# Antibody replacements against a Lachnospira MarR family regulator

The target was a DNA-binding transcriptional regulator of the MarR family from Lachnospira.

Target sequence, whose residues carry no prefix: MNDESVVKKILKIEKCIKRKFDKLADSTGINGTEGRVIHFLILNQDRDIFQKDVEIEFDFRPSTASELLKKMESKGYILREVSKTDARLKKLTLTDKAKEHEERIINDVVSLEEYIQKGISPKDLETYDRISNIILENIKNFRNE

Starting antibody Fv, numbered sequentially along each of its heavy (H:) and light (L:) chains: VH: QVQLQESGPGLVKPSETLSLTCTVSGFSLSYNLTHWVRQAPGKGLEWLGVILPKYLKRYNTPFTSRLTISVDTSKNQFSLKLSSVTAADTAVYYCARRFLGALAHWGQGTLVTVSS VL: EIVLTQSPDFQSVTPKEKVTITCRASQSVKNTLHWYQQKPDQSPKLLIKHANTLESGIPSRFSGSGSGTDFTLTINSLEAEDAATYYCQQGEGLRTTFGQGTKLEIK

Modelled complex:
């Protein structure tokens, strides 16, 4: 029997997903967090992405994001280039080295997405989506003054 | 319920562009790989291509110069355009969704005849 | 490009018999080999995924085996409704190919 609170269940699911991505990454020399950033950049190829966007997406402190991105740059996975739209900002772009992993990373993400939905009906997925959005809105409004 | 349904003209003239749409329900096109497959009368299944919106698409090699696959997520639709058709492109065209690694869900198919 | 070659192309079979269909890949596909059934004027239907995993709702008389390059679909105690064309398909990742098909008819 599982008597976990809603918060505890969500955190447990997130932790389990994170571990699966870390394990998938082990064989490539790209750790799970680096893979998630590469995936984020792949998903957002239609716009410029900056360090702030990584901070927001992954809830990183600025120092954490800066250190990660510096490490990824030194490994040759990303470049930081001066933005054409704001010369004070550096756009993050994927290198050819990172792009060699693009299809595998996408396939791994899609495969995990498929697997976690195994045995769940479309109707239950619609309900899950609706409830999840309500939870997110409630969290957003919690103690906002 | 997961459903896919092909639609489009059943007759296309040689040298013109074949255009089909697949309307989906029960899943999101944003994170599901979707495919086009065709079958000429009396022949086997032939894979045409796959798409994941905005991020990647791949076409079977003989079709790379003639085939375009696209997605409109707001309409729950993905589409096929095959240019410069000949009688050899007469086939039943299927859309399909990958799930758990295999093509688990298929549309009913639509016959497209290329004829003058 | 990975070519899948099925055998036989055609087989006439008697109800209640055991039927075996093979699929050979031109290079290893590990276990990423799937089987489909297609009845006349119908869409293909997934039977077996990853060489040996039966899809939900598929009768237990269907089974799959093999890995690497050599794969087998088996129908134990064939039924009249199993008259159809059977296809193997390979594909982990994004690109995929189908075998040429095996047609089973009831005799």
């Amino acid at each position: 029997m599982n008597d976990e609170s809603v918060v505890k269940k969500i955190l447990k699911i997130e932790k389990c997903i994170k571990r699966k991505f870390d394990k998938l990454a082990d064989s490539t020399g790209i750790n799970g967090t680096e893979g998630r950033v590469i995936h984020f950049l792949i998903l957002n190829q239609d716009r410029d992405i900056f360090q702030k966007d990584v901070e927001i997406e992954f809830d990183f402190r600025p120092s954490t994001a800066s250190e990660l991105l510096k490490k990824m740059e030194s490994k040759g996975y990303i470049l930081r280039e001066v933005s054409k739209t704001d010369a004070r900002l550096k756009k993050l772009t994927l290198t050819d080295k990172a792009k060699e992993h693009e299809e595998r990373i996408i396939n791994d993400v899609v495969s995990l997405e498929e697997y976690i939905q195994k045995g769940i009906s479309p109707k239950d997925l619609e309900t899950y989506d609706r409830i999840s959005n309500i939870i997110l809105e409630n969290i957003k409004n919690f103690r906002n003054e | 319920q997961v459903q896919l349904q092909e639609s489009g003209p059943g007759l296309v003239k040689p040298s013109e562009t074949l255009s089909l749409t697949c309307t989906v329900s029960g899943f999101s096109l944003s994170y599901n790989l979707t495919h086009w497959v065709r079958q000429a009368p009396g022949k086997g299944l032939e894979w045409l291509g796959v798409i994941l919106p905005k991020y990647l698409k791949r076409y079977n090699t003989p079709f790379t110069s003639r085939l375009t696959i696209s997605v409109d997520t707001s309409k729950n639709q993905f589409s096929l355009k095959l240019s410069s058709v000949t009688a050899a492109d007469t086939a039943v065209y299927y859309c399909a969704r990958r799930f758990l690694g295999a093509l688990a869900h298929w549309g009913q198919g639509t016959l497209v005849t290329v004829s003058s | 490009e990975i070519v899948l070659t099925q055998s036989p192309d055609f087989q006439s079979v008697t109800p209640k018999e055991k039927v075996t269909i093979t699929c050979r890949a031109s290079q290893s596909v590990k276990n990423t080999l799937h089987w489909y059934q297609q009845k006349p004027d119908q869409s293909p239907k997934l039977l077996i995924k990853h060489a040996n995993t039966l899809e939900s709702g598929i009768p237990s008389r269907f089974s799959g085996s093999g890995s690497g390059t050599d794969f087998t679909l088996t129908i134990n105690s064939l039924e009249a409704e199993d008259a159809a064309t059977y296809y193997c398909q390979q594909g982990e990742g994004l690109r995929t190919t189908f075998g040429q098909g095996t047609k089973l008819e009831i005799k």

All structures and effects on binding described here were predicted by computation, and none was measured in a laboratory.

## Candidate 1: H:L33->T/H:Y55->K

The predicted outcome of H:L33->T/H:Y55->K was a gain in binding over the starting design, and this candidate became the reference, the design on which further replacements were made. In CDR-H1, H:L33 had packed against target V110, whereas the smaller threonine only grazed V110 and E114. In CDR-H2, H:Y55 had rested on L43, and the lysine found no lasting partner.

The antibody also shifted on the target. H:Y31 gained a backbone hydrogen bond to Q117 and packing against L125, and H:L52 reached V110, while H:F99 stopped packing against Q117 and H:L100 against E114 and K118. The benefit may therefore have come from the new seating as a whole.

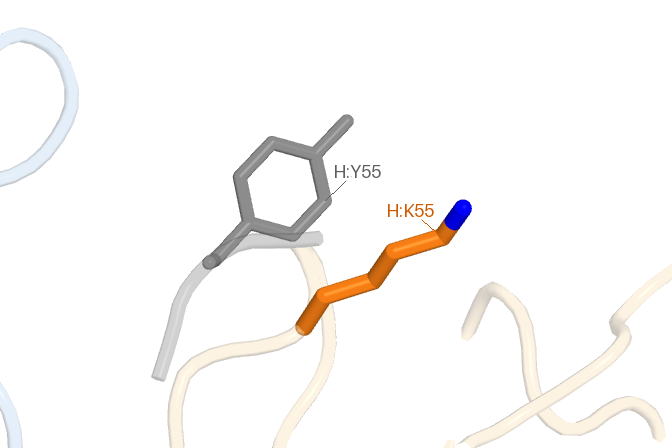
H:Y55->K, with the old binder laid onto the new pose, the old side chain gray and the new one orange; target residues, blue in other close-ups, were too distant to draw. Each close-up shows one of several predicted models, with close polar atoms joined by dashes; the description keeps to bonds found in a majority of the models.

## Candidate 2: H:F27->M/H:R58->I/L:L94->N

The H:F27->M/H:R58->I/L:L94->N variant was expected to bind more weakly than the reference and was dropped. H:R58 had formed salt bridges with E102 and E103, which the uncharged isoleucine could not supply. L:N94 traded the leucine's packing against I106 and N107 for hydrogen bonds to N107, while H:R98 lost its hydrogen bonds to N107 and S111 and its packing against E114.

These losses apparently outweighed the gains, which included closer contact between H:M27 and P122 and a salt bridge from L:R95 to E103.

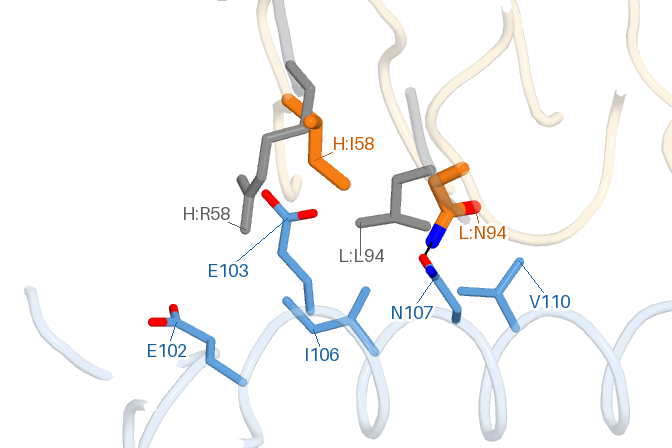
L:L94->N and H:R58->I with target E102, E103, I106, N107 and V110.

## Candidate 3: H:L52->F/H:R98->Y/L:L94->V

For the H:L52->F/H:R98->Y/L:L94->V variant, the computed strength of binding shrank sharply, and the reference stood. H:R98 in CDR-H3 had hydrogen-bonded to N107 and S111 and paired its charge with E114. H:L52 had covered V110, and L:L94 had lain against I106 and N107.

The candidate could not be placed reliably on the target, so its contacts were unknown. Tyrosine's lack of a positive charge was a plausible cause, but could not be separated from the altered shapes at the other positions.

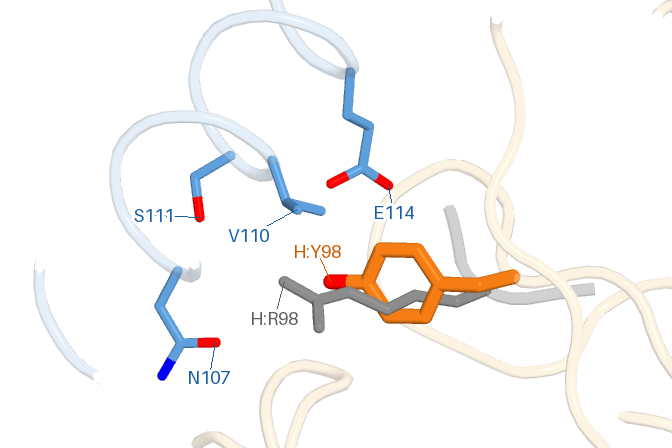
H:R98->Y with target N107, V110, S111 and E114.

## Candidate 4: H:L100->Y/L:G93->K/L:L94->H

Once H:L100->Y/L:G93->K/L:L94->H was introduced, the modelled interaction weakened greatly, and none of it was kept. H:Y100 preserved the leucine's backbone hydrogen bond to E114 and its packing against Y115, and L:K93 merely brushed N107, as the glycine had. L:H94 stayed on I106 but exchanged N107 for packing and a hydrogen bond with E103.

Elsewhere, H:L52 came away from V110. Losing that hydrophobic contact may have mattered, but the contacts did not explain so large a decline.

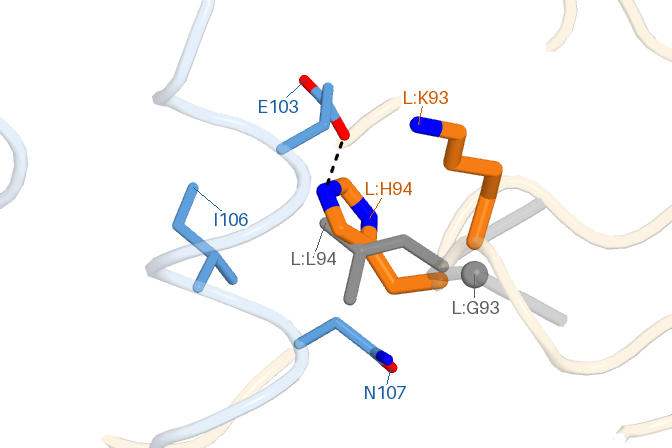
L:L94->H and L:G93->K with target E103, I106 and N107.

## Candidate 5: H:Y31->N/H:F99->S/L:T32->Y

The computed outcome of H:Y31->N/H:F99->S/L:T32->Y was a large loss of binding, leaving the reference unchanged. H:Y31 had packed against Q117 and L125, with a backbone hydrogen bond to Q117, whereas the asparagine only skimmed Q117. H:F99 had leaned on K118, but the serine barely reached E114, and neighbouring H:L100 lost Y115. Position L:32 had no stable contact in either form.

Removing aromatic rings probably left this part of the interface poorly filled, although the share of each replacement was unclear.

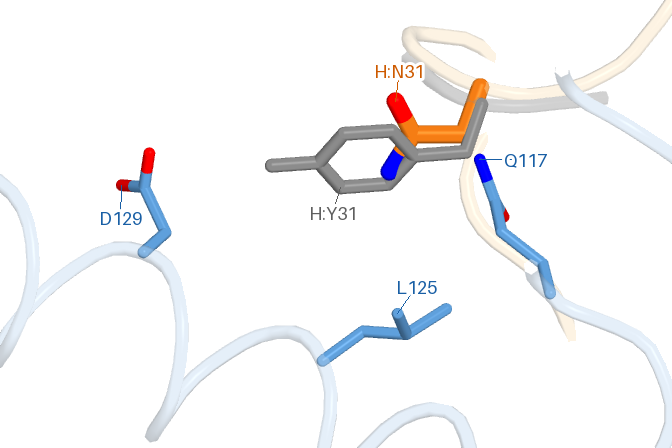
H:Y31->N with target Q117, L125 and D129.

## Candidate 6: H:P53->E/H:G101->Q/L:G93->T

Compared with the reference, the H:P53->E/H:G101->Q/L:G93->T variant was expected to bind more tightly, and it became the new reference. H:P53 had made no lasting contact, but the glutamate hydrogen-bonded to target H39 and packed against H39, L43 and V110. Glutamate seemed suited to this mixed patch, offering methylene groups to the hydrophobic residues and a carboxylate to the histidine.

Nearby, H:K55 took over packing against L43 from H:K54 and hydrogen-bonded to the backbone of L43, while H:L56 reached I42. H:Q101 made a backbone hydrogen bond to E114, which the glycine had only grazed, and L:T93 gave up a faint contact with N107. The contacts pointed mainly to CDR-H2, though no replacement was tested alone.

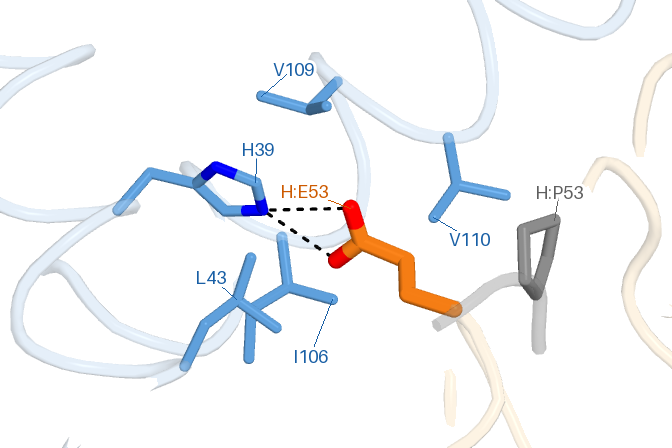
H:P53->E with target H39, L43, I106, V109 and V110.

## Candidate 7: H:G26->Y/H:T33->I/H:L100->N

For the H:G26->Y/H:T33->I/H:L100->N variant, predicted binding strength fell steeply, and the reference was retained. H:L100 had packed against E114, Y115 and K118 and made a backbone hydrogen bond to E114. The polar asparagine kept only glancing contacts, suggesting that this site preferred a nonpolar side chain.

H:I33 packed against V110, but H:E53 lost its hydrogen bond to target H39 and its packing against L43 and V110, perhaps because the bulkier residue at H:33 disturbed it. H:Y26 lost the glycine's light touch on P122. New hydrogen bonds from H:K55 to N44 and from the backbone of L:L94 to N107 did not compensate.

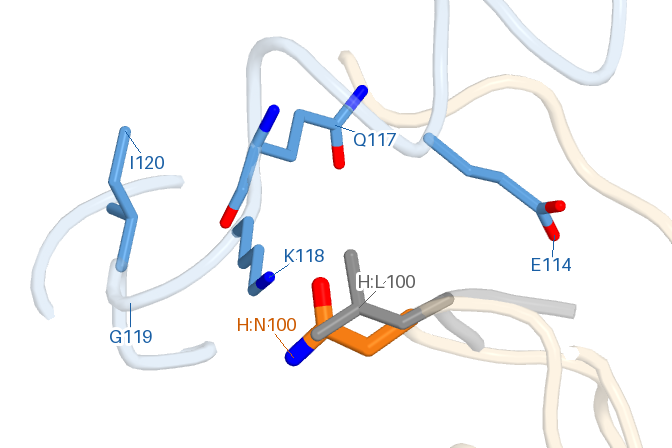
H:L100->N, with the old binder laid onto the new pose, beside target E114, Q117, K118, G119 and I120.

## Candidate 8: H:Y31->F/H:R98->D/H:F99->H

With H:Y31->F/H:R98->D/H:F99->H in place, the predicted interaction became far weaker, and the candidate was discarded. Aspartate at H:98 removed the arginine's hydrogen bonds to N107 and S111 and put a negative charge beside E114, where there had been a salt bridge. Repulsion was a likely contributor, consistent with H:L100 losing its packing against E114 and H:Q101 its backbone hydrogen bond there.

H:H99 no longer packed against E114 and K118, and H:F31 lost the tyrosine's contact with L125 and backbone hydrogen bond to Q117. The salt bridge from H:R58 to E103 also disappeared.

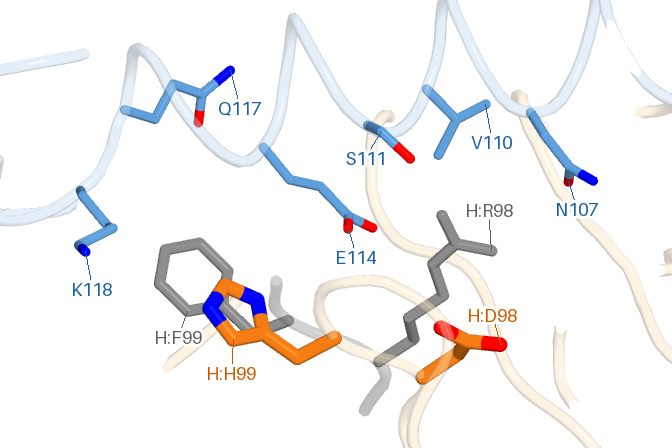
H:R98->D and H:F99->H with target N107, S111, E114, Q117 and K118.

## Candidate 9: H:G26->F/H:L29->I/H:Y31->N

The modelled outcome of H:G26->F/H:L29->I/H:Y31->N was a gain in binding, and all three replacements entered the reference. H:L29 had lacked a stable contact, whereas the isoleucine packed against L125 and D129, and H:F27 settled onto P122. Neither H:F26 nor H:N31 engaged the target steadily, so the tyrosine's contacts with Q117 and L125 were gone.

H:Y31->N had also been part of candidate 5, which fared badly. It may have been tolerated here because H:I29 took over L125 and H:F99 remained intact.

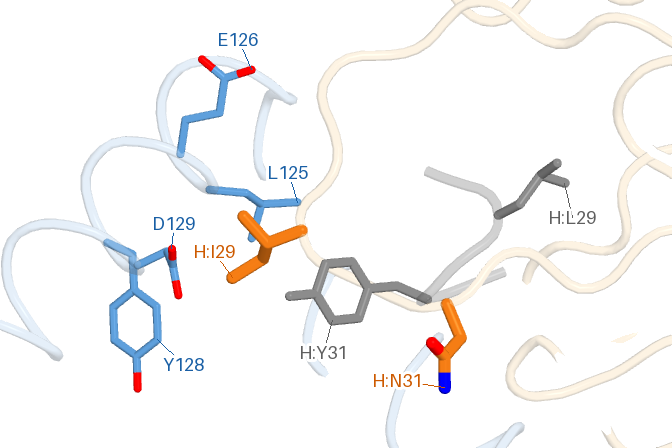
H:L29->I and H:Y31->N, with the old binder laid onto the new pose, beside target L125, E126, Y128 and D129.

## Candidate 10: H:E53->D/H:F99->L/L:R95->L

The H:E53->D/H:F99->L/L:R95->L variant was expected to bind far more weakly than the reference and was set aside. Aspartate at H:53 kept the charge and the contact with L43 but lost target H39 and V110, probably because it was one methylene shorter.

H:L99 only grazed E114, where the phenylalanine had packed against E114 and Q117, and L:L95 gave up the arginine's salt bridge and packing with E103. Elsewhere, H:F26 displaced H:F27 at P122 and H:S30 met E113, while H:L52 lost V110 and L:L94 lost N107.

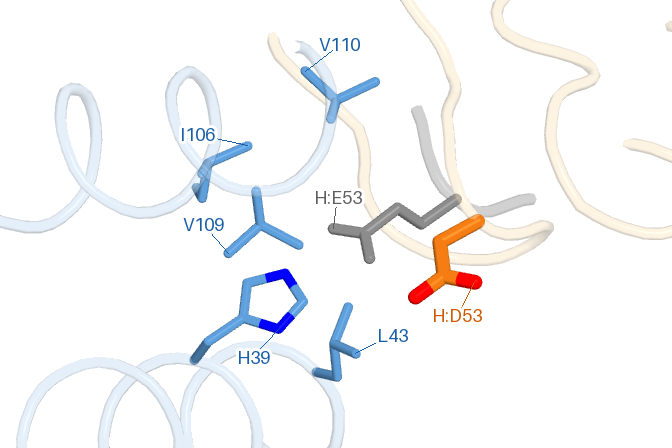
H:E53->D with target H39, L43, I106, V109 and V110.

## Candidate 11: H:F27->Y/H:S28->G

For the H:F27->Y/H:S28->G variant, the predicted strength of binding persisted at about the same level, and the reference was kept. H:F27 had packed against P122, and H:S28 had lightly touched Q117, P122 and L125. Neither new residue held a steady contact, which suggested that these contacts at the rim contributed little.

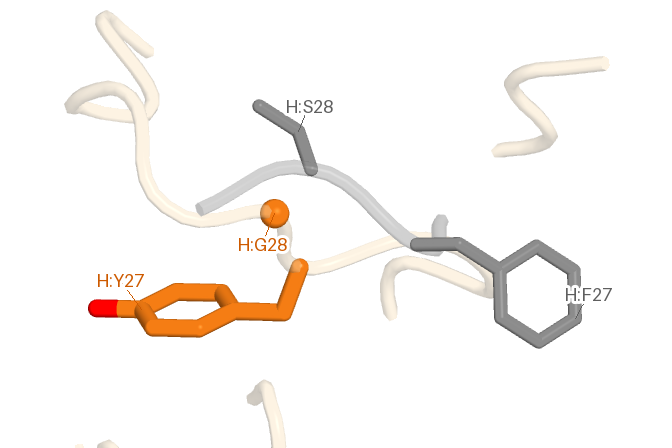
H:F27->Y and H:S28->G, with the old binder laid onto the new pose and no target residue near enough to draw.

## Candidate 12: H:E53->D/H:K55->Y/H:F99->S

Once H:E53->D/H:K55->Y/H:F99->S was introduced, the computed interaction weakened greatly, so the reference stayed. H:D53 again fell short of target H39 and V110, and this time barely met L43. H:Y55 packed against D46 and hydrogen-bonded to it, abandoning the lysine's hold on L43. H:S99 lost the ring's packing against E114 and Q117.

H:N31 gained a hydrogen bond to E114, and H:F26 took P122 from H:F27, but this apparently could not offset loosening CDR-H2 and CDR-H3 together.

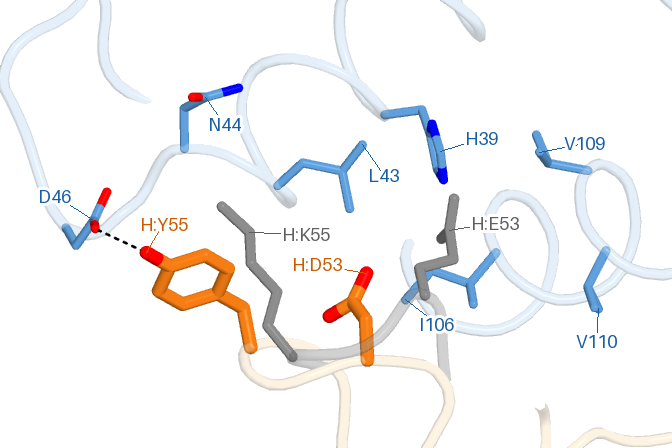
H:E53->D and H:K55->Y with target H39, L43, N44, D46 and V110.

## Candidate 13: H:K55->N/H:L100->H/L:L94->K

The predicted outcome of H:K55->N/H:L100->H/L:L94->K was a severe loss of binding, and it was not carried forward. In the reference, H:K55 had held L43, H:L100 had nestled against E114, Y115 and K118, and L:L94 had covered I106 and N107.

No dependable arrangement of the complex emerged, so new contacts could not be read. Putting polar or charged groups in place of well-packed leucines was one possible cause.

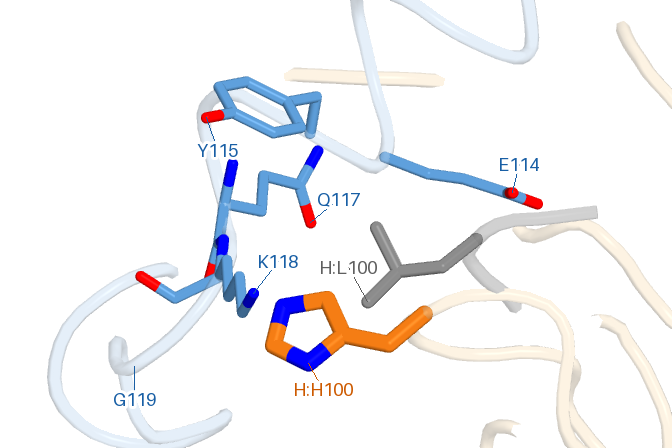
H:L100->H with target E114, Y115, Q117, K118 and G119.

## Candidate 14: H:S30->L/H:K55->A/L:L94->T

Relative to the reference, the H:S30->L/H:K55->A/L:L94->T variant was expected to bind much more weakly and was rejected. H:L30 lost the serine's hydrogen bond to Q117, and H:A55 lost both the packing against L43 and the hydrogen bond to its backbone. L:T94 left I106 and N107 to hydrogen-bond with E103, against which L:R95 stopped packing.

As in candidates 2 and 4, a new hydrogen bond at L:94 did not rescue a design that had given up other contacts.

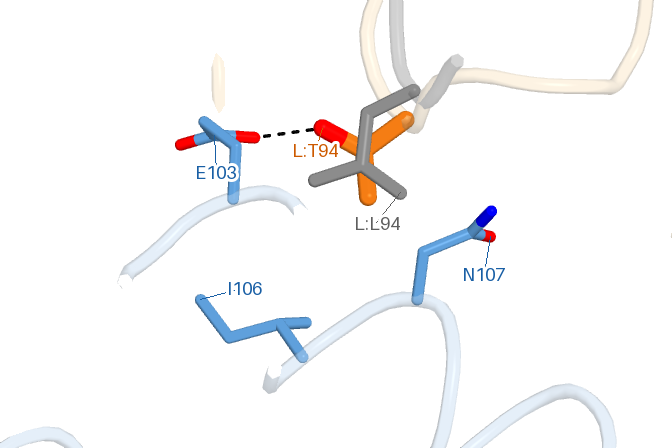
L:L94->T with target E103, I106 and N107.

## Candidate 15: H:E53->G/L:K30->S

For the H:E53->G/L:K30->S variant, the modelled strength of binding shrank, and the reference remained. Glycine at H:53 lost all the glutamate's contacts with target H39, L43 and V110. H:K55 also let go of L43, and H:F27 of P122.

Position L:30 had no steady contact before or after, so the missing glutamate was the likelier cause. It may have both engaged the target and helped position the rest of CDR-H2.

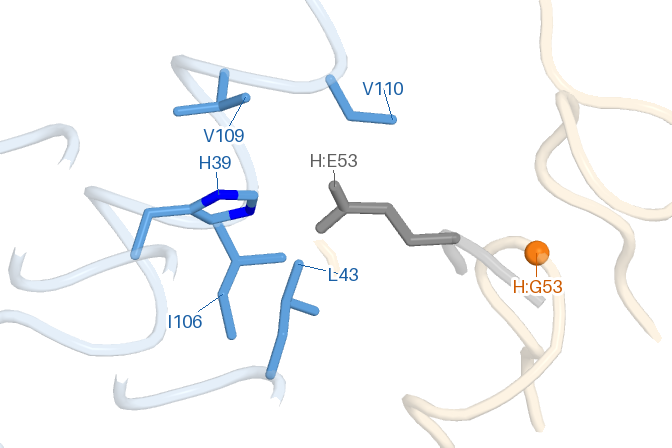
H:E53->G with target H39, L43, I106, V109 and V110.

## The resulting design

The best design was candidate 9, which combined H:L33->T/H:Y55->K, H:P53->E/H:G101->Q/L:G93->T and H:G26->F/H:L29->I/H:Y31->N. It was predicted to bind far better than the starting antibody, and its interface was modelled with confidence.

Final sequence: VH: QVQLQESGPGLVKPSETLSLTCTVSFFSISNNTTHWVRQAPGKGLEWLGVILEKKLKRYNTPFTSRLTISVDTSKNQFSLKLSSVTAADTAVYYCARRFLQALAHWGQGTLVTVSS VL: EIVLTQSPDFQSVTPKEKVTITCRASQSVKNTLHWYQQKPDQSPKLLIKHANTLESGIPSRFSGSGSGTDFTLTINSLEAEDAATYYCQQGETLRTTFGQGTKLEIK

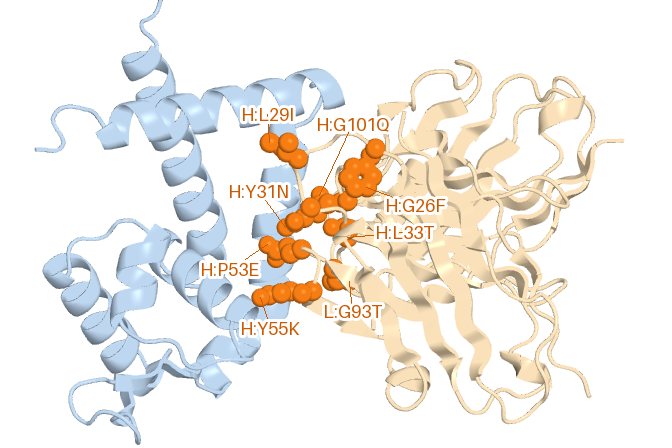
The whole final complex, with the target pale blue, the binder pale orange and the side chains that differ from the start as orange spheres.

## What this target wanted from a binder

The predictions favored a CDR-H3 centred on target E114. That meant arginine at H:98 for the salt bridge and for hydrogen bonds to N107 and S111, phenylalanine at H:99 against E114 and Q117, leucine at H:100 against Y115 and K118, and backbone hydrogen bonds to E114 from H:100 and H:101.

In CDR-H2, they favored the reach of glutamate at H:53 toward target H39, lysine at H:55 on L43, and leucines at H:52 and H:56 over the hydrophobic I42, L43, I106 and V110. Arginines at H:58 and L:95 matched the acidic patch of E102 and E103, and leucine at L:94 covered I106 and N107. CDR-H1 was more adaptable, with the best design placing isoleucine at H:29 on L125 and serine at H:30 on Q117.

The predictions disfavored a negative charge at H:98, loss of the arginines, shorter residues at H:53 or H:55, and every alternative tried at H:99, H:100 and L:94. Because replacements always came in groups, each of these preferences remained an inference.